Minibinder substitutions against a histidine kinase/HSP90-like ATPase domain-containing protein

Target sequence: MGRYGKKTRLNPPEVIERAIRHFGEGGLGLEMVERTQEMVCFEGGGGHVTITACENDGTDVDLETREWDYQVREFMGRL

Starting binder, 92 residues: GEEIEEEIIELVKDAGEELKREYGYSDEEAERWVKENIDLAIRLYKRGDKRLRSAVKSLRKLKKNAPSSAIYRAHLNALINLLERAREEEAQ

Computed backbone of the complex, before any changes:
Amino acid sequence: MGRYGKKTRLNPPEVIERAIRHFGEGGLGLEMVERTQEMVCFEGGGGHVTITACENDGTDVDLETREWDYQVREFMGRL
Amino acid sequence: GEEIEEEIIELVKDAGEELKREYGYSDEEAERWVKENIDLAIRLYKRGDKRLRSAVKSLRKLKKNAPSSAIYRAHLNALINLLERAREEEAQ
């Protein structure tokens, strides 16, 4: 299980919206199995991605994944 | 059936091509990886492994509809990770 962190100037809703575009139906095609204002979970292709965004002088983004490590790193590069 | 096994073989071969494209594998390294992982993938599928079956389901649809897509290649990458993890678990 891979776990990644990054601080960004984007606010939590913007991080979640971008995650949905990257991982969801219009992107990688993973199923969104949970979404809140600060968290989203995707499942598919034999793995998952969980993204949490917490405001803390900017936004602290936590990303946890099984099997999608490369795509998570790609996403992080766009924050 | 045998048709699904042949499809799984082709998916693992496609993953071998991805290893050459993205991980710098030689032809020999990729062929060895493919041979080692075909039997594993078929065993996992027959046992009803949820992760492997989910990966196969997604890859079959993508291969049919968009086999040259970046999305198909991303799912091949996830299959590589899944199979390598499964091999590590069996090596215990």

The site on the target comprised a loop around L28, a glycine-rich turn containing G45 and G46, and the stretch from R66 to W68. Glycines have no side chains, so the turn offered mainly bare backbone. Every structure and binding outcome described here was computed, and nothing was measured.

The starting binder met this site with helices 3 and 4. On helix 3, R51 lay against target G46 and near the like-charged R66, S54 hydrogen-bonded to the G46 backbone, and A55 rested on G45. On helix 4, I71 touched target L28, H75 hydrogen-bonded to the L28 backbone, and both H75 and A78 leaned on W68. Binder N81, L82 and R85 gathered around target E67, supplying a backbone hydrogen bond, packing and a salt bridge, respectively. A script chose the substitutions, and each step was compared with the baseline, the best design up to that point.

Step 1 made E22->D + S58->D + H75->W, and the design ranked higher. On helix 4, W75 kept the histidine's hydrogen bond to the target's L28 backbone and its contact with W68, while spreading onto G29, L30, G44 and G45. A broad, flat indole suits a surface of exposed backbone and hydrophobic side chains. On helix 3, S58 had only grazed target G45, whereas D58 hydrogen-bonded to its backbone, although binder S54 lost its bond to G46. Position 22, on helix 1, made no lasting contact in either form. The new contacts at 58 and 75 plausibly explained the gain, but their shares could not be separated. All three substitutions entered the baseline.

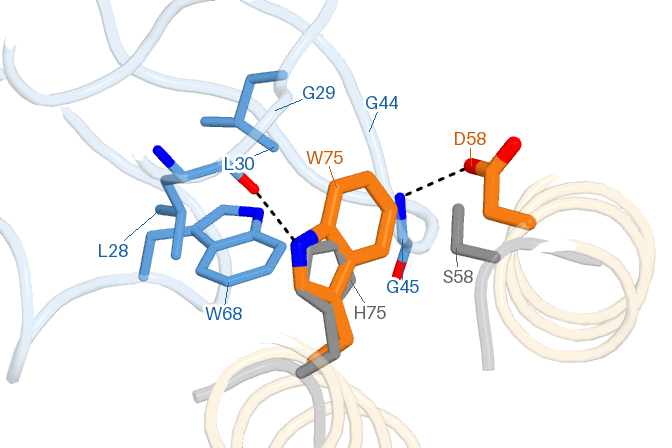
Binder H75->W and S58->D beside target L28, G29, L30, G44, G45 and W68, with old side chains in gray, new ones in orange and target residues in blue. In every panel, a dashed line is a polar contact in that particular model; the discussion ignores those that don't recur across predictions.

With W75->H + N81->R in step 2, the binder was much less likely to bind, by the model. Histidine retained the bond to target L28 and the contact with W68 but gave up the wider coverage of the two loops. Further along helix 4, R81 formed a salt bridge with target D69 and still touched E67, but lacked the asparagine's hydrogen bond to the E67 backbone. Binder R85 also came away from target R66. The new charge pair apparently could not repay these losses, and the baseline stayed.

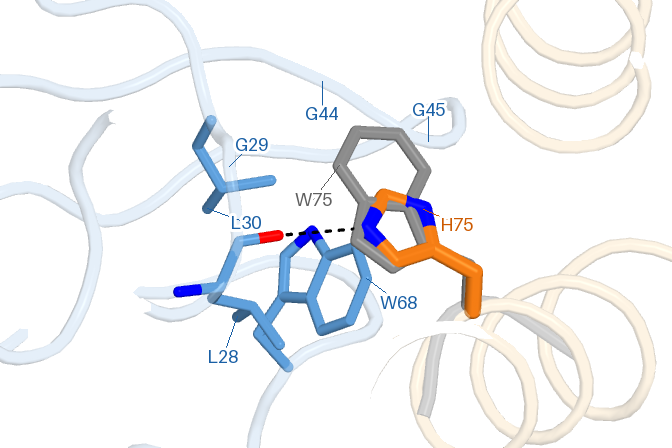
Binder W75->H among target L28, G29, L30, G44, G45 and W68.

Step 3, D58->T + L82->M + R85->K, ranked far lower, and the model could not place the binder reliably. In the baseline, D58 had bonded to the target's G45 backbone, while L82 packed against E67 and R85 paired with its charge. Threonine is branched and neutral, methionine is more flexible than leucine, and lysine keeps the charge without arginine's broad hydrogen-bonding group. Any of these differences could have mattered, and none was kept.

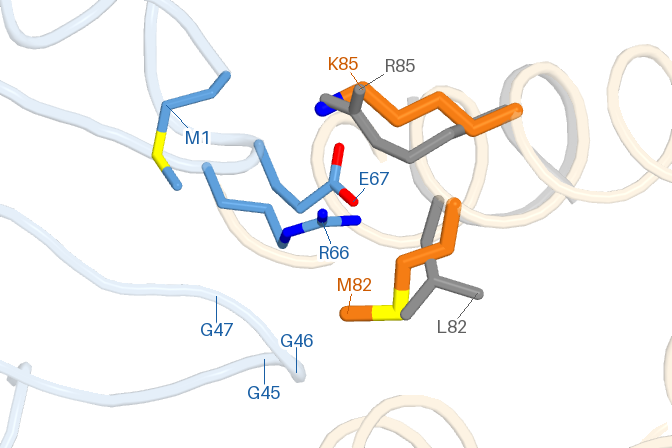
Binder R85->K and L82->M, laid onto the earlier pose near target G45, G46, R66 and E67.

The single substitution A55->E in step 4 left the design far less likely to bind, by the model, with no dependable placement on the target. The alanine's methyl group on helix 3 had sat directly against target G45. A long, charged glutamate probably found neither room nor a compensating partner so close to the backbone. A55 remained.

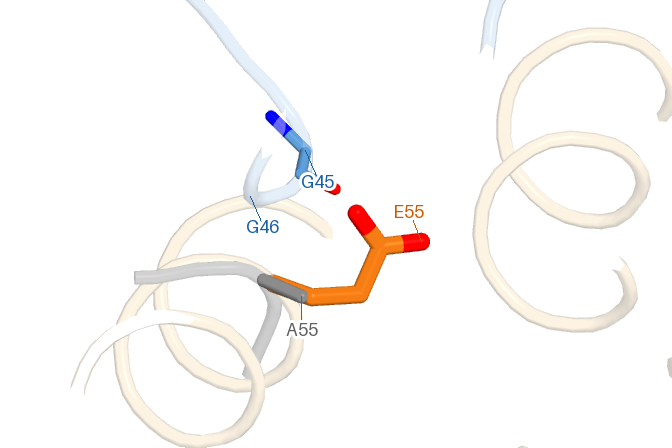
Binder A55->E next to target G45 and G46.

In step 5, D58->Q + A74->F + R85->Y ranked well below the baseline and gave no trustworthy complex. A74, on helix 4, had lain just within reach of target L28, W68 and Q71, where a phenyl ring may have been too bulky. The same variant replaced the aspartate bonded to target G45 and removed the positive charge paired with E67, so the cause could not be narrowed down. It was discarded.

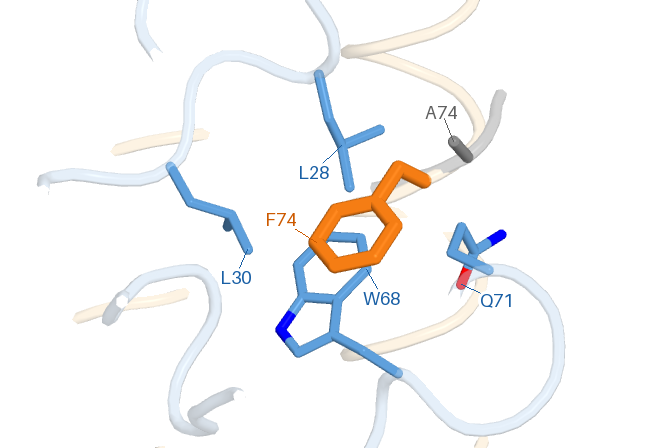
Binder A74->F, overlaid on the earlier pose with target L28, L30, W68 and Q71.

Step 6 tried W75->G alone. The ranking fell steeply, and the binder had no well-defined position. Glycine removed the whole ring that had bonded to the target's L28 backbone and covered L30, G44, G45 and W68, and it also tends to destabilize helices. The result suggested that this side chain was an anchor, and W75 stayed.

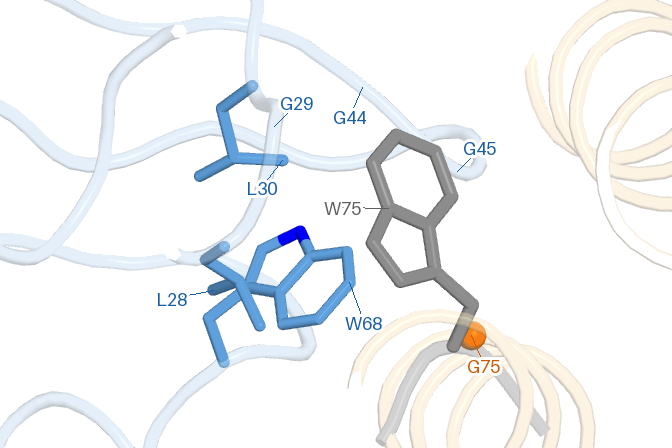
Binder W75->G, placed on the earlier pose against target L28, G29, L30, G44, G45 and W68.

A55->I + N77->F + L82->M, in step 7, made binding much less likely, by the model, and no reliable arrangement emerged. Isoleucine put a branched group where alanine had fitted against target G45. On helix 4, phenylalanine replaced an asparagine that only brushed target Y70 and Q71, and methionine replaced the leucine on E67. Crowding at 55 would agree with step 4, though the other substitutions could also have contributed. The baseline was unchanged.

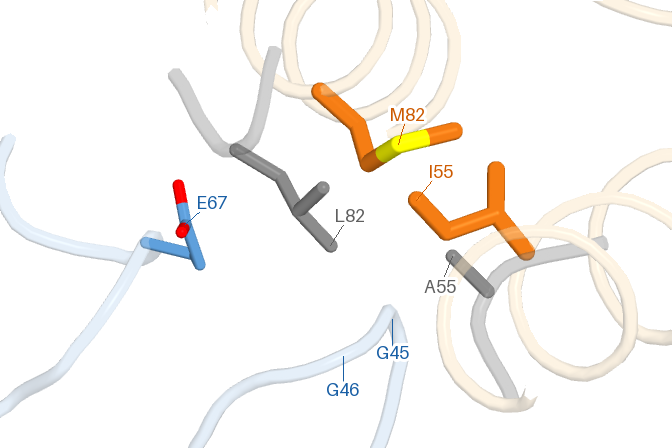
Binder A55->I and L82->M with target G45, G46 and E67.

Step 8 combined A55->D + L82->W + R85->Y and ranked far lower, without a credible binding geometry. Aspartate brought charge to the close contact with target G45, tryptophan added bulk where leucine had met E67, and tyrosine could not reproduce the salt bridge to E67. Both ends of the contact between the glycine turn and E67 were probably disturbed, and the set was dropped.

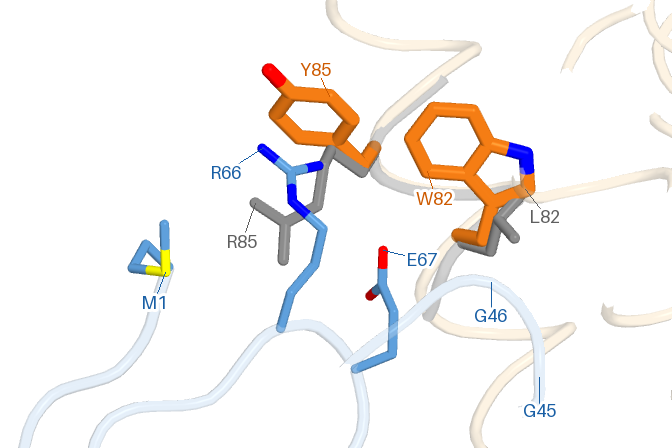
Binder R85->Y and L82->W, superimposed on the earlier pose near target G45, G46, R66 and E67.

For A74->Q + L82->D in step 9, the model rated binding far less likely and left the binder's position uncertain. Glutamine lengthened the small side chain facing target L28, W68 and Q71. Aspartate swapped leucine's nonpolar contact with target E67 for a negative charge beside that glutamate. Repulsion and crowding were both reasonable explanations, and neither substitution was retained.

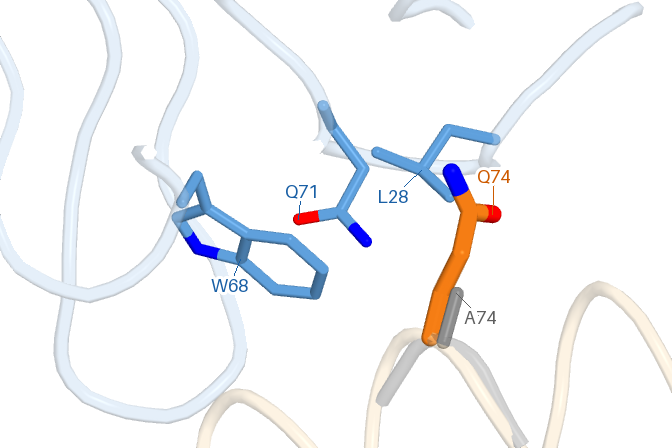
Binder A74->Q, laid onto the earlier pose beside target L28, W68 and Q71.

Step 10 made W75->R, which ranked much lower and could not be docked with any certainty. Arginine is large and can donate hydrogen bonds, but it is also flexible and charged, whereas tryptophan had laid a rigid ring across uncharged target residues such as L30, G45 and W68. Size alone therefore seemed insufficient. The baseline kept W75.

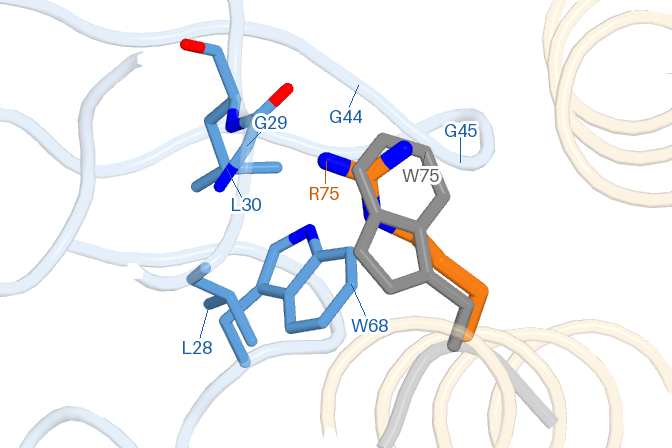
Binder W75->R, overlaid on the earlier pose with target L28, G29, L30, G44, G45 and W68.

After E2->K + N77->Q in step 11, the design was more likely to bind, by the model. N77 had only skimmed target Y70 and Q71, while glutamine, one methylene longer, reached Q71 and hydrogen-bonded to it. Position 2, on helix 1, had no steady contact with the target before or after. The new bond between amides was the more direct explanation, although an indirect effect of the charge reversal was not excluded. Both substitutions were carried forward.

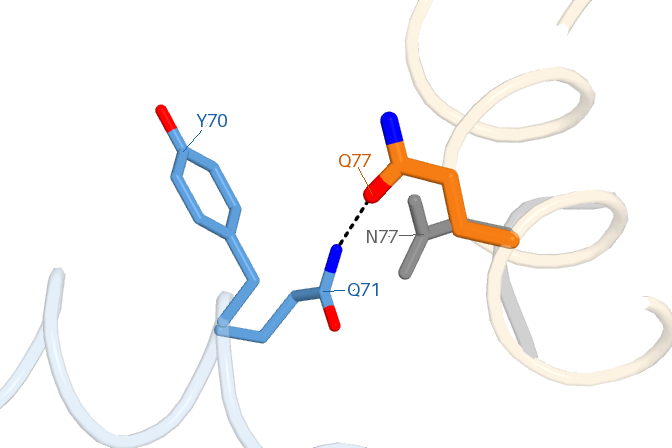
Binder N77->Q beside target Y70 and Q71.

Step 12, A55->S, ranked above the baseline. Serine rested on target G45 just as alanine had, with no new hydrogen bond identified. Elsewhere, binder A74 settled against target Q71, and binder R51 stopped pressing on the like-charged R66. Serine was presumably small enough for a spot that had not tolerated glutamate, and the gain may have come from a subtle reseating of the helices. S55 joined the baseline.

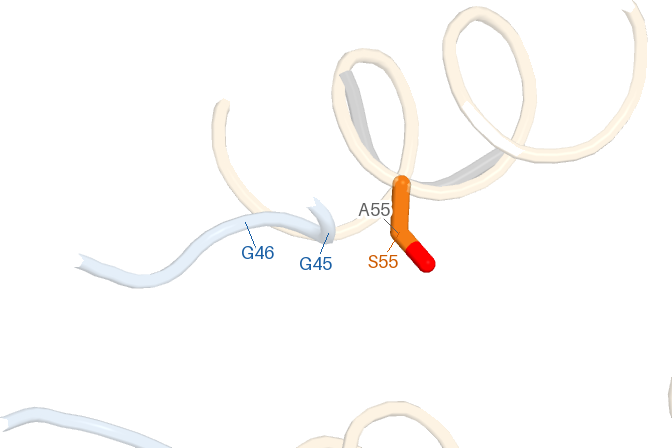
Binder A55->S next to target G45 and G46.

In step 13, A70->L + I71->V on helix 4 ranked far lower. Binder position 70 stayed out of regular contact, and valine grazed target G27 and L28 much as isoleucine had. Further away, binder D58 lost its hydrogen bond to the target's G45 backbone, and binder R51 moved from R66. This hinted at a shifted fit, but the local contacts did not explain so large a drop. The pair was rejected.

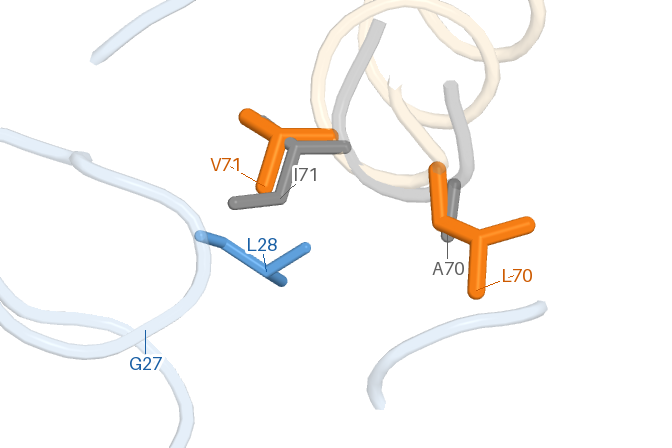
Binder I71->V and A70->L near target G27 and L28.

K35->R, in step 14, left the binder less likely to bind, by the model. Neither side chain at this helix 2 position made steady contact with the target. Even so, the bond from binder D58 to target G45 and the packing of binder A74 on target Q71 both disappeared. How such a conservative substitution produced those losses was unclear, and K35 was kept.

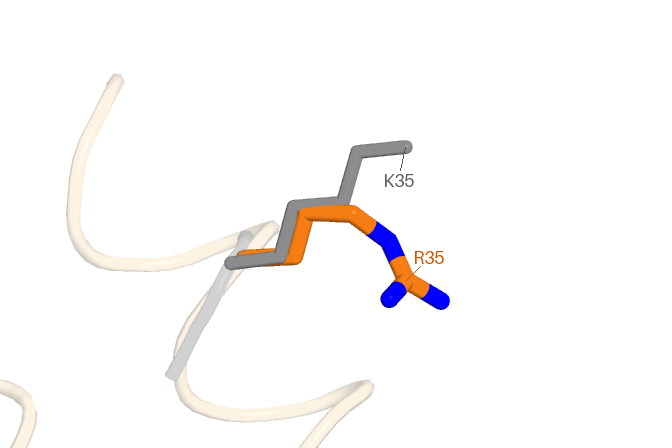
Binder K35->R, with no target residue close enough to be drawn.

Step 15 introduced R51->H + I71->H + N81->Y, and the design ranked much lower. H51 replaced an arginine near the like-charged target R66 and hydrogen-bonded to both R66 and the G46 backbone. H71 turned a glancing contact into packing and backbone hydrogen bonds with target G27 and L28. Y81, however, lay on target E67 and D69 without the asparagine's bond to the E67 backbone, and binder A74 lost its packing on target Q71. Step 2 had also lost that E67 bond, which suggested that it mattered, though neither step isolated it. The added contacts did not yield a better design, and the baseline stood.

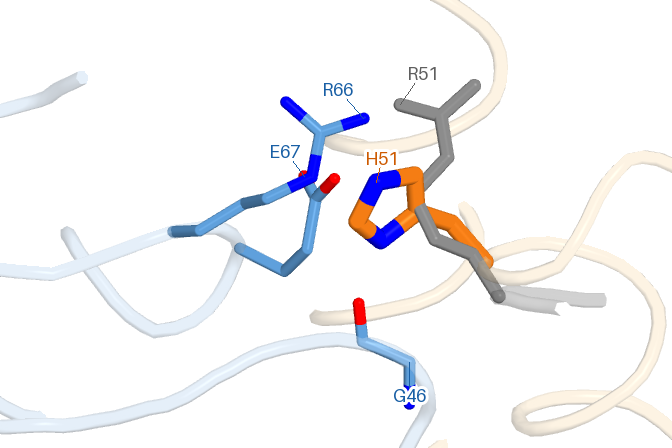
Binder R51->H with target G46, R66 and E67.

With R51->E + A78->Y + L82->V in step 16, binding became far less likely, by the model, and no convincing complex formed. Glutamate could in principle have attracted target R66. However, tyrosine put a large ring where A78 had fitted closely against target E67 and W68, and valine shortened the side chain packed on E67. Poor packing along helix 4 may have outweighed any benefit of the charge, and all three were set aside.

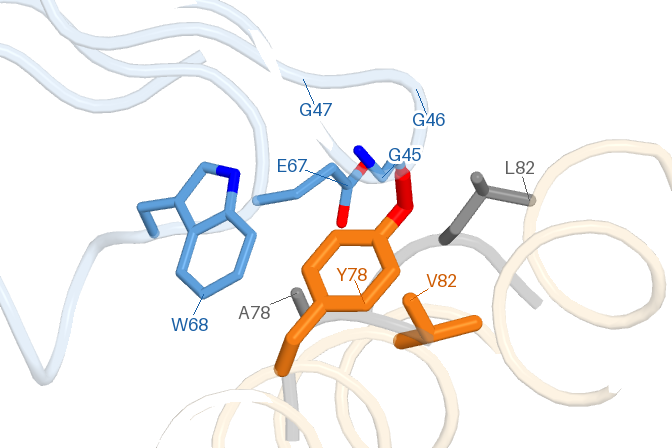
Binder A78->Y and L82->V, laid onto the earlier pose near target G45, G46, E67 and W68.

Step 17, I71->V + E84->D, ranked below the baseline. Valine again made only light contact with target G27 and L28, and position 84 on helix 4 had no persistent partner in either form. As in step 13, binder D58 lost its bond to target G45. Isoleucine may have helped hold the binder in register, but step 14 had broken the same bond without altering position 71. Neither substitution was adopted.

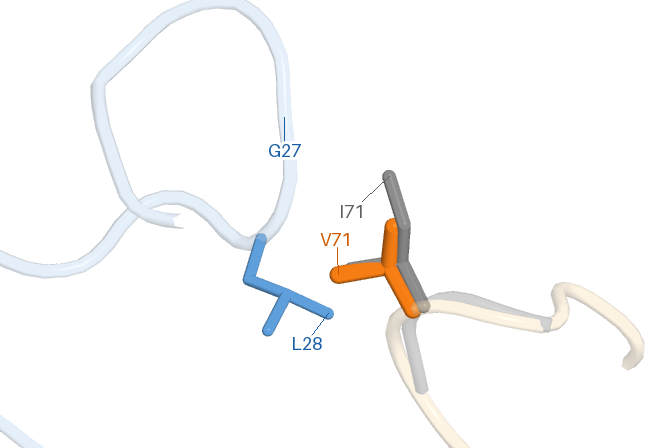
Binder I71->V beside target G27 and L28.

In step 18, S54->A + A74->V ranked far lower. Alanine on helix 3 skimmed target G46 as serine had, and valine on helix 4 kept the packing on target Q71. Binder R51 came back against the like-charged target R66. That approach, or valine's extra bulk, may have been unfavorable, but the nearly unchanged contacts left the size of the fall unexplained. The baseline was retained.

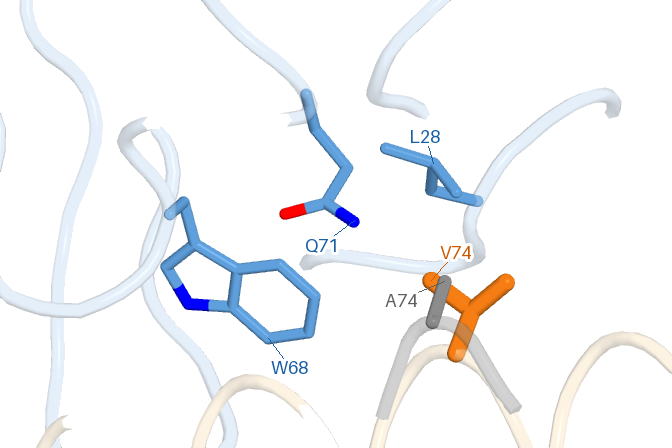
Binder A74->V among target L28, W68 and Q71.

The best design was the one from step 12, carrying E2->K + E22->D + A55->S + S58->D + H75->W + N77->Q. It ranked far higher than the start, and its interface was predicted with confidence.

Final binder sequence: GKEIEEEIIELVKDAGEELKRDYGYSDEEAERWVKENIDLAIRLYKRGDKRLRSSVKDLRKLKKNAPSSAIYRAWLQALINLLERAREEEAQ

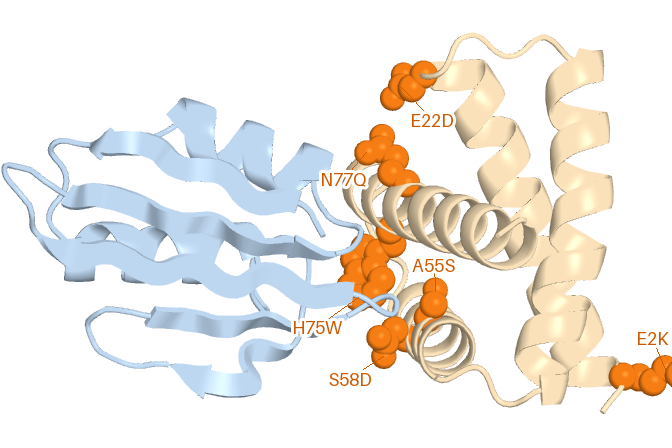
The whole final complex, with the target in pale blue, the binder in pale orange and the side chains that differ from the start as orange spheres.

For this target, the predictions favored a large, flat aromatic residue at binder position 75, with tryptophan bonding to the target's L28 backbone and covering L30, G44, G45 and W68. They favored a small, neutral side chain at binder position 55 against target G45, with serine ahead of alanine. These preferences had the firmest support, because single substitutions tested them. The best design also used D58 to bond to the target's G45 backbone and Q77 to reach target Q71, kept alanines at 74 and 78 where the surfaces came close, and surrounded target E67 with the amide of N81, the nonpolar L82 and the positive R85. Evidence for those positions came only from combined substitutions.

The predictions disfavored glycine or arginine at binder position 75 and glutamate at 55. Less directly, they argued against other bulky or acidic residues at 55, larger side chains at 74 or 78, shortening I71, and disturbing the group around target E67, even in exchange for new hydrogen bonds or salt bridges nearby.